The binder covers a surface of phosphoheptose isomerase from Maridesulfovibrio salexigens that comprises a largely hydrophobic patch of helices, a neighboring proline-rich loop and the glutamate-bearing C-terminal tail.

Target sequence: MSQTALQKVVEHARAGLEVRESFFEQYSQLVVDVSKALAVRLALGSKILFCGNGGSAADCQHLAAELVNRFKLERPPLPGIALTTDSSILTAIGNDYSYEMVFEKQVQALGQPGDVLVGISTSGTSPNVISALKEAKRKGMVTIGMTGISAGEMLPICDHIISVPSKDTAVIQEVHIAVGHLFCHLIDHFLFEAVGELEPYLSGE

Starting minibinder, 89 residues: GRRISRRTLRNMLRSARFGLHLIRKLRRSGIRDPRIRRIIHKFVQFPARYVIWIFHRHYGYYVDVDDMDFDELEELLEELRRMVERLLR

This is the structural model for those sequences.
């Protein structure tokens, strides 16, 4: 019993280290590139919306708070909104329409061309995340998918995809929040410490 | 209010200088495409709003940049840059 519990701790820790190391060895430049895209949108007056389920819903409000309050620098609040927190909105849509639509309808109401939707789904197949990403794409928003080993339905509808090479939801989420913190850190860097690095990306509008 | 950290002042200075750089580069380019000019205008407004936000928080300084043209923004950014440089001395 205690050896089995200890083995579970060691196995999780080892698996997490391996996946995180592999992801950043392969995709650190992608994290930089996505962070630059986010910084450009924010500099142009756009906002970032976040959606996801379960632990990923908590990640959404976590990251929105890092943008609105601060991450590390003294700087103005940046517009981040988690679509996962208003129980009145979620229950009304879930009851009157379907739980598949709980994020999509918020994107319809709040999203503007040039805004960003970050859709978090460790499986890559969550219907309410996919529906929201499709709506964001239709509205001319920038779409970012965060998923596990399979991007699945996100491939044709996301401008950028963060794929963590694992099928273990908990391990995937640990890397997702690490990447989310790096988005916040690099957004601060690009907007407030090294704004000149954004100059080559101005014509992407 | 509390004194602005030297790290923040250096960030503000770089931002003000970047805004000025963009205005001057656009003027030299002769580009008249309204889409490009609108994008550059937003990028220039951003560093201005950042520096103003810090000065507002610490000193109550406020200027609304929404309706400023490039000449007005350049004049403002030069003044903001000088204010930041004075604080760094």
């Amino acid at each position: 019993m205690s050896q089995t519990a200890l083995q579970k701790v060691v196995e999780h820790a080892r698996a997490g280290l391996e996946v995180r190391e592999s992801f950043f060895e392969q995709y650190s430049q992608l994290v930089v590139d996505v962070s630059k895209a986010l910084a450009v949108r924010l500099a142009l007056g756009s906002k970032i919306l976040f959606c996801g389920n379960g632990g990923s819903a908590a990640d959404c409000q976590h990251l929105a708070a890092e943008l609105v309050n601060r991450f590390k620098l003294e700087r103005p609040p940046l517009p981040g909104i988690a679509l996962t927190t208003d129980s009145s909105i979620l229950t009304a849509i879930g009851n009157d329409y379907s739980y598949e639509m709980v994020f999509e309808k918020q994107v319809q109401a709040l999203g503007q061309p040039g805004d960003v939707l970050v859709g978090i789904s460790t499986s890559g197949t969550s219907p309410n995340v996919i529906s929201a990403l499709k709506e964001a794409k239709r509205k001319g928003m920038v779409t970012i998918g965060m998923t596990g080993i399979s991007a699945g339905e996100m491939l044709p509808i996301c401008d950028h995809i963060i794929s963590v090479p694992s099928k273990d939801t908990a391990v995937i989420q640990e890397v997702h929040i690490a990447v989310g913190h790096l988005f916040c850190h690099l957004i601060d860097h690009f907007l407030f410490e090294a704004v000149g690095e954004l100059e080559p990306y101005l014509s992407g509008e | 209010g509390r004194r602005i950290s030297r790290r923040t002042l250096r960030n503000m200075l770089r931002s003000a200088r970047f805004g000025l750089h963009l205005i001057r580069k656009l003027r030299r380019s002769g580009i008249r495409d309204p889409r490009i000019r609108r994008i550059i205008h937003k990028f220039v407004q951003f560093p201005a709003r950042y520096v103003i936000w810090i000065f507002h928080r610490h000193y109550g300084y406020y200027v609304d940049v929404d309706d400023m043209d490039f000449d007005e923004l350049e004049e403002l950014l030069e003044e903001l840059r000088r204010m930041v440089e004075r604080l760094l001395r």

All structures here are predictions, and the changes in binding are computed from them, not measured. The binder's first helix runs along the target from F192 to L202, while its second crosses target A43 and L44 and reaches the loop from E74 to P77. Each variant is compared with the working design, the best sequence up to that point.

With I39E, in the second helix, the modelled interaction gets stronger. The isoleucine rests against target E205, whereas the glutamate lies against target L44 and L202 and hydrogen-bonds to the backbone of S203. A longer side chain with a polar tip may suit a site that offers both leucines and exposed backbone. I39E enters the working design.

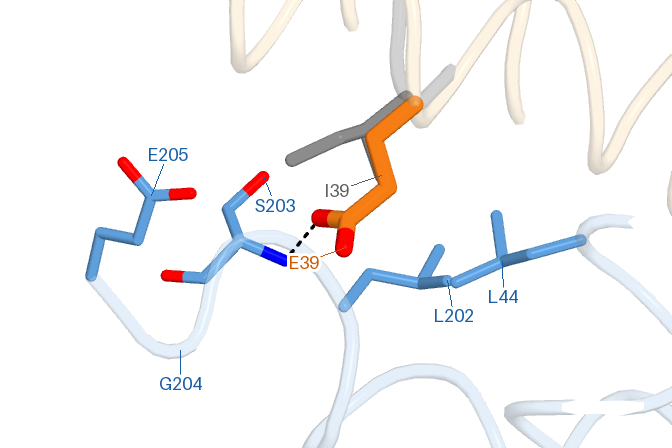
I39E, with the old side chain in gray, the new one in orange and target L44, L202, S203 and E205 in blue. In every panel, a dashed line is a polar contact in that particular model; the discussion ignores those that don't recur across predictions.

Y50T, farther along that helix, weakens the modelled interaction. The tyrosine contacts target R75, P76 and F192, but threonine no longer reaches R75. A small branched residue probably cannot fill the space between loop and helix as a ring does. The tyrosine stays.

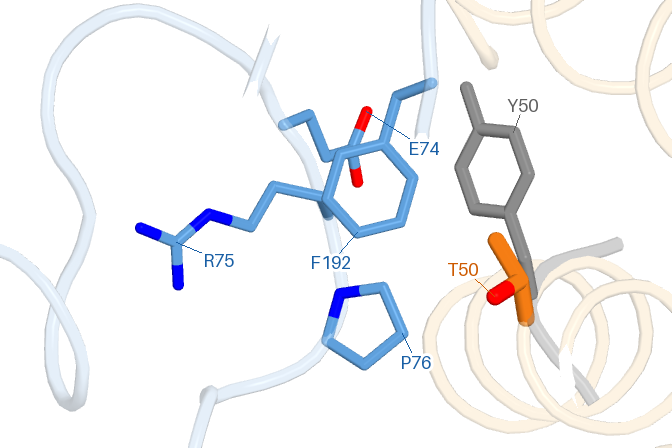
Y50T beside target R75, P76 and F192.

F18E+I40Y+F43I also gives a weaker modelled interaction. In the first helix, F18 lies across target V195, G196 and E199; glutamate instead meets A194 and the G196 backbone. In the second, binder Y40 adds a hydrogen bond to target E199 as binder H21 loses its own, and I43 gives up target V40, A43, L44 and L198 while gaining V195. Replacing a ring with a negative charge near an acidic tail is a plausible cost, although the three effects cannot be separated. None is kept.

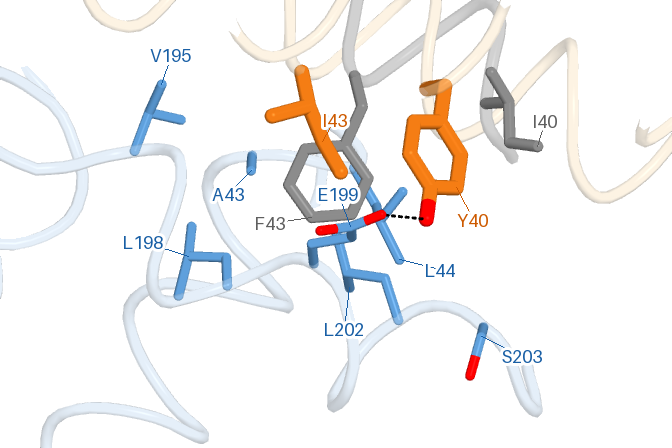
I40Y+F43I among target L44, V195, E199 and L202.

The modelled interaction weakens with S15V+W53E+R57E. Valine, in the first helix, settles against target F192, which serine only grazes. In the second helix, W53 covers target R75, P76 and P77, but its replacement touches only P76, and R57E removes a salt bridge to target E74. Lost ring packing and added negative charge near E74 may both contribute, as may the valine. The variant is dropped.

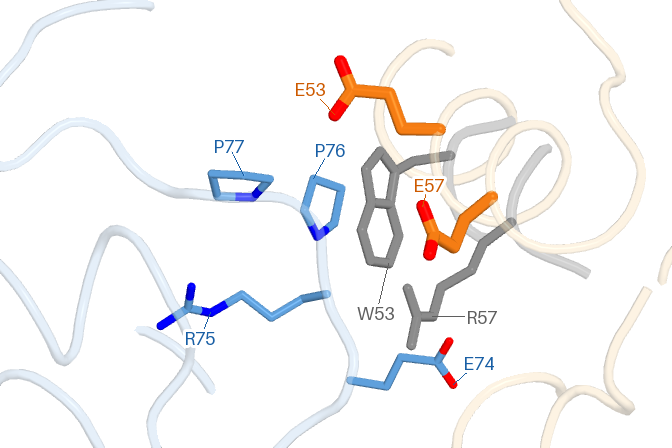
W53E+R57E at the target loop from E74 to P77.

For S5R+E39T+R89Q, the result is a weaker modelled interaction. Binder positions 5 and 89 sit in loops and have no lasting target contact before or after. Threonine 39 abandons target L44, L202 and S203 for E205, the partner of the original isoleucine. This points to position 39 as the likely cause, and E39 is retained.

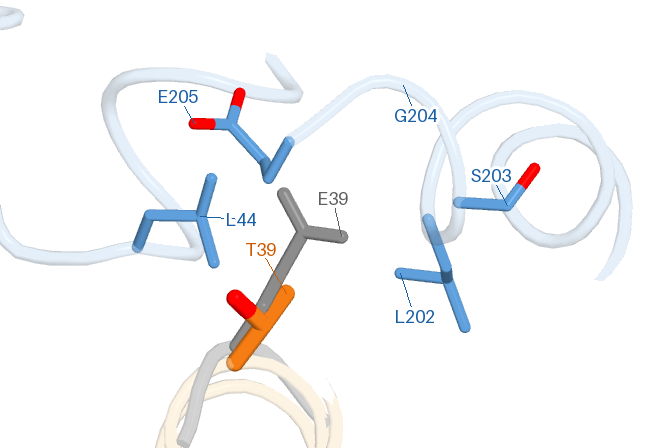
E39T with target L44, L202, S203 and E205.

S15N makes the modelled interaction slightly stronger. Where serine only brushes target L191, F192 and V195, asparagine hydrogen-bonds to the F192 backbone and rests on V195. The amide's extra reach appears useful, although binder R14 loses its bond to the backbone of target E193. S15N is carried forward.

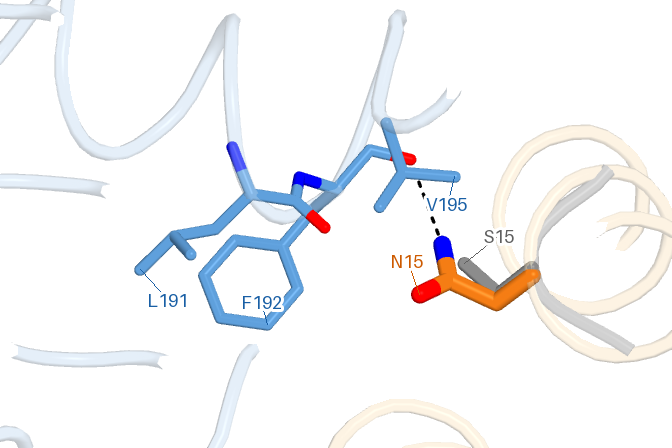
S15N next to target L191, F192 and V195.

I31S, in the loop between the binder's first two helices, leaves the modelled interaction about the same. Serine loses the isoleucine's contact with target G204, while a few contacts appear elsewhere. That peripheral contact seems dispensable, but with no gain, I31 remains.

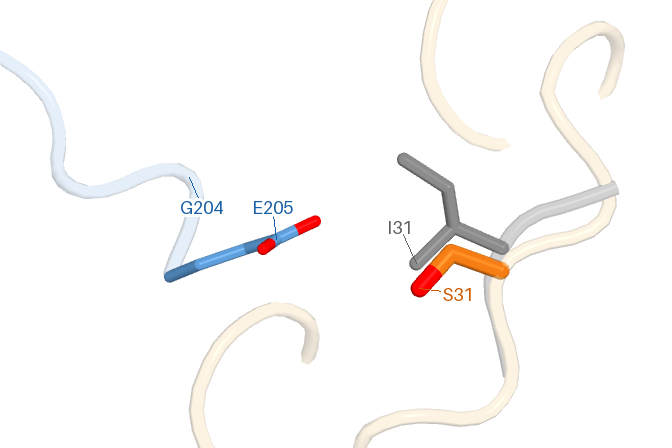
I31S near target G204 and E205.

R7K+R49N+Y50F makes little difference to the modelled interaction. Lysine preserves the first helix's salt bridge to target E193, binder position 49 stays out of steady contact, and phenylalanine meets target R75, P76 and F192 as tyrosine does. Charge at position 7 and a ring at position 50 appear to be enough. The working design is unchanged.

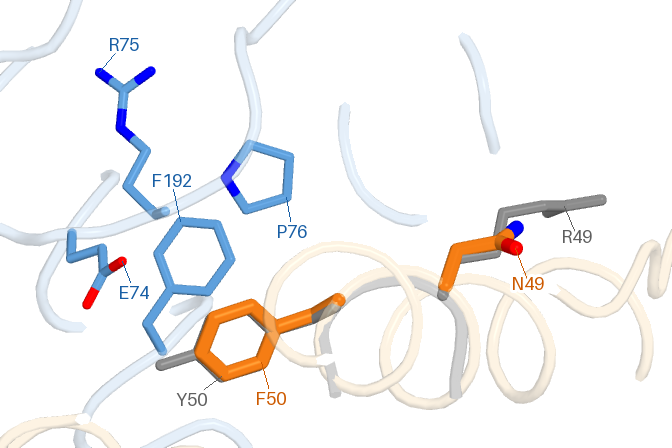
R49N+Y50F with target R75, P76 and F192.

After R57K, the modelled interaction holds roughly steady. Lysine forms the same salt bridge to target E74, suggesting that either long, positive side chain serves here. The arginine is kept.

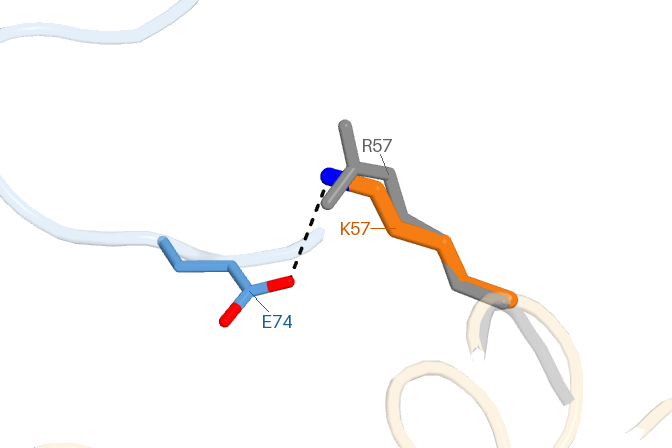
R57K opposite target E74.

F43A leaves the modelled interaction essentially unchanged. Phenylalanine touches target V40, A43, L44, L198 and L202, and alanine reaches only L202. New contacts from binder F18, L22 and K25 to the target's tail may compensate, so a residue with many neighbors need not be essential. The substitution is not adopted.

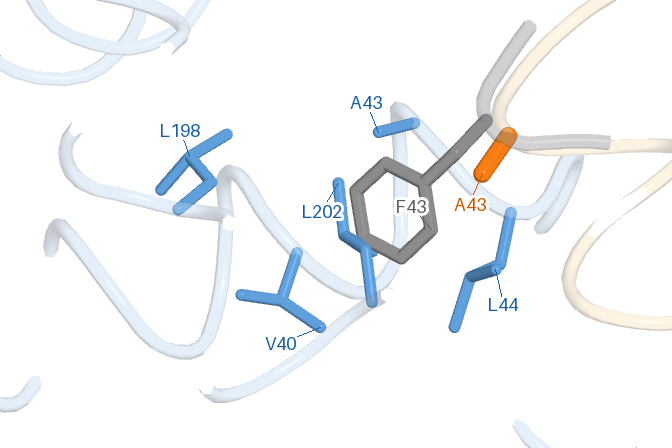
F43A amid target V40, A43, L44, L198 and L202.

With H58N, the modelled interaction is neither clearly stronger nor weaker. Histidine leans on target E74 and hydrogen-bonds to it, while asparagine scarcely reaches it. Binder R57 still pairs with that glutamate, which may make the histidine's bond redundant. H58 stays.

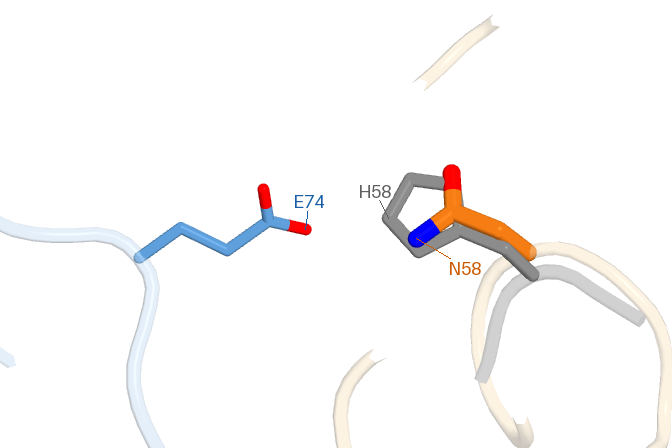
H58N beside target E74.

L22M+I36T+K42Y hardly shifts the modelled interaction. In the first helix, position 22 keeps target E199 but loses L202. In the second, position 36 keeps target S203 but loses G204, and tyrosine 42 adds target G45 to the existing L44 contact. These small exchanges may cancel or may each matter little, and none is carried forward.

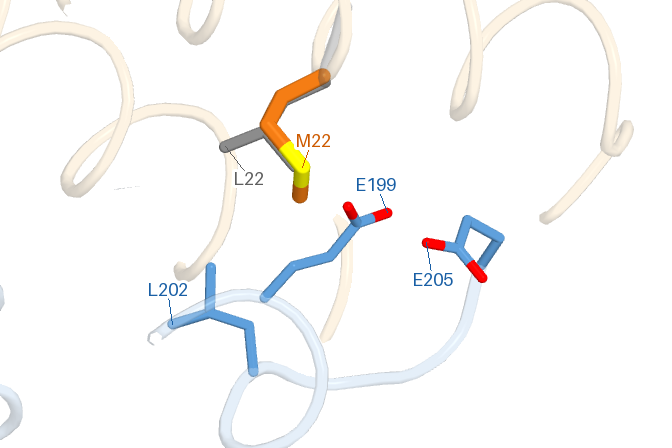
L22M with target E199, L202 and E205.

N15I makes the modelled interaction far weaker. Isoleucine touches target F192 but cannot hydrogen-bond to its backbone as asparagine does, and the V195 contact also disappears. A branched, nonpolar side chain may crowd a backbone group that prefers a polar partner, consistent with the weaker variant containing S15V. Binder R14 gains backbone bonds to target F192 and E193 without making up the loss. N15 is retained.

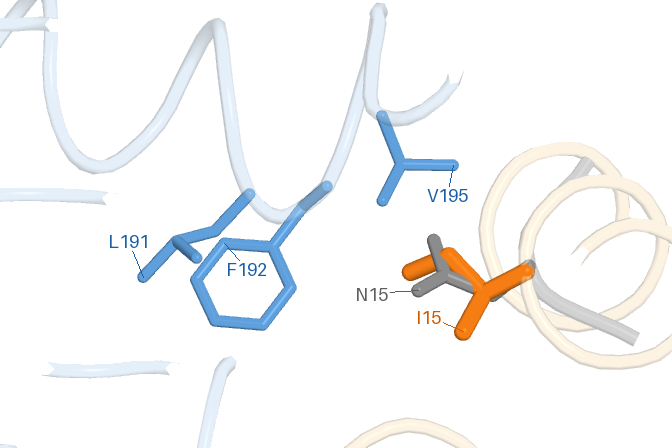
N15I next to target L191, F192 and V195.

With D33N+F43M+Y50F, the modelled interaction gets slightly stronger. Binder loop position 33 has no steady contact in either form, and F50 keeps the tyrosine's partners. Methionine 43 retains target L44 and L198, releases V40, A43 and L202, and picks up P200, which binder L22 and K25 now also engage. A flexible side chain may let the tail settle differently, but no variant isolates F43M. All three substitutions join the working design.

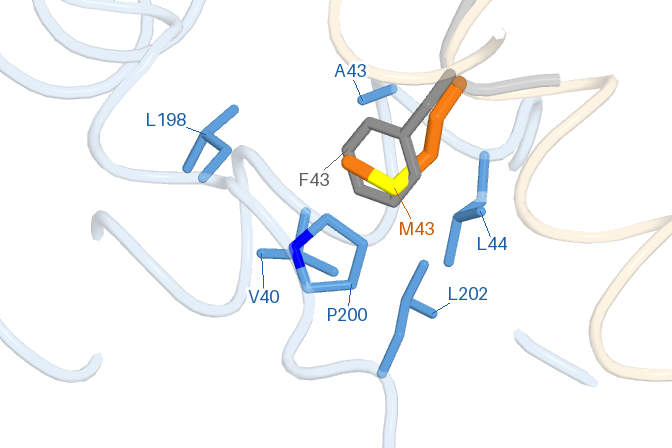
F43M among target L44, L198, P200 and L202.

L26V, in the first helix, weakens the modelled interaction. Leucine only skims target L202 and valine has no steady contact, so direct packing explains little. The effect may be indirect, since binder L22 loses target P200 and binder K25 loses both the P200 backbone bond and L202. The leucine stays.

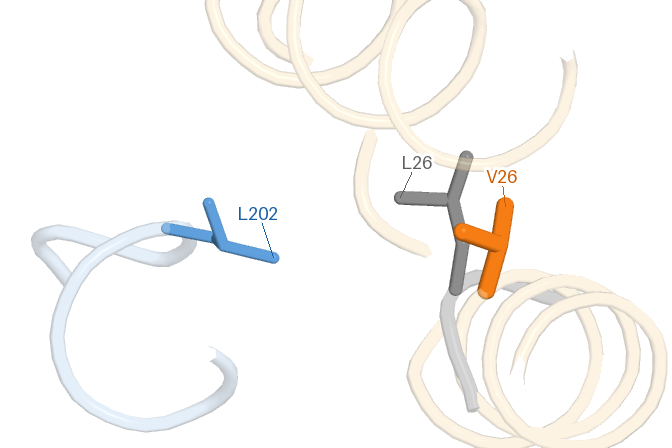
L26V near target L202.

The best design overall is S15N+D33N+I39E+F43M+Y50F. Its modelled interaction is far stronger than that of the starting design, and its interface is predicted with confidence.

Final sequence: GRRISRRTLRNMLRNARFGLHLIRKLRRSGIRNPRIRREIHKMVQFPARFVIWIFHRHYGYYVDVDDMDFDELEELLEELRRMVERLLR

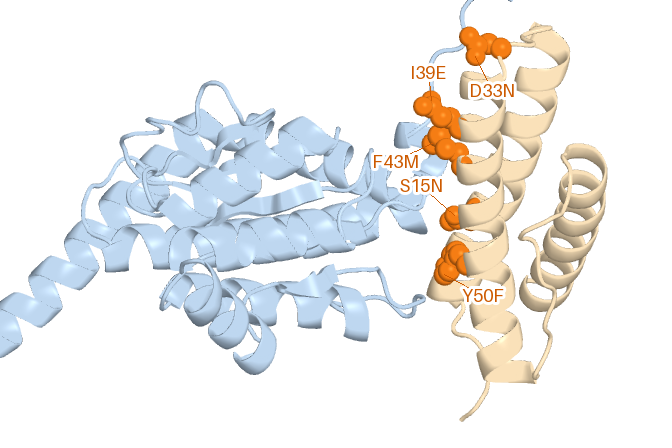
The whole final complex, with the target in pale blue, the binder in pale orange and the side chains that differ from the start as orange spheres.

Against this target, the predictions favor a binder that combines aromatic packing with well-placed polar residues. The clearest preferences are asparagine at binder position 15, bonding to the backbone of target F192; glutamate at 39, beside target L44; tyrosine or phenylalanine at 50, against target R75, P76 and F192; and leucine over valine at 26. Binder F18 and W53 cover nonpolar surface, though their support comes only from combined substitutions. Positive residues at binder positions 7, 25 and 57 pair with target E193, E199 and E74, respectively, and lysine can stand in for arginine at 7 and 57. Binder positions 31, 43 and 58 tolerate smaller side chains. The predictions disfavor isoleucine at 15 most strongly, and also threonine at 50, short branched residues at 39 and, less certainly, glutamate at 18, 53 or 57, near the target's own acidic groups.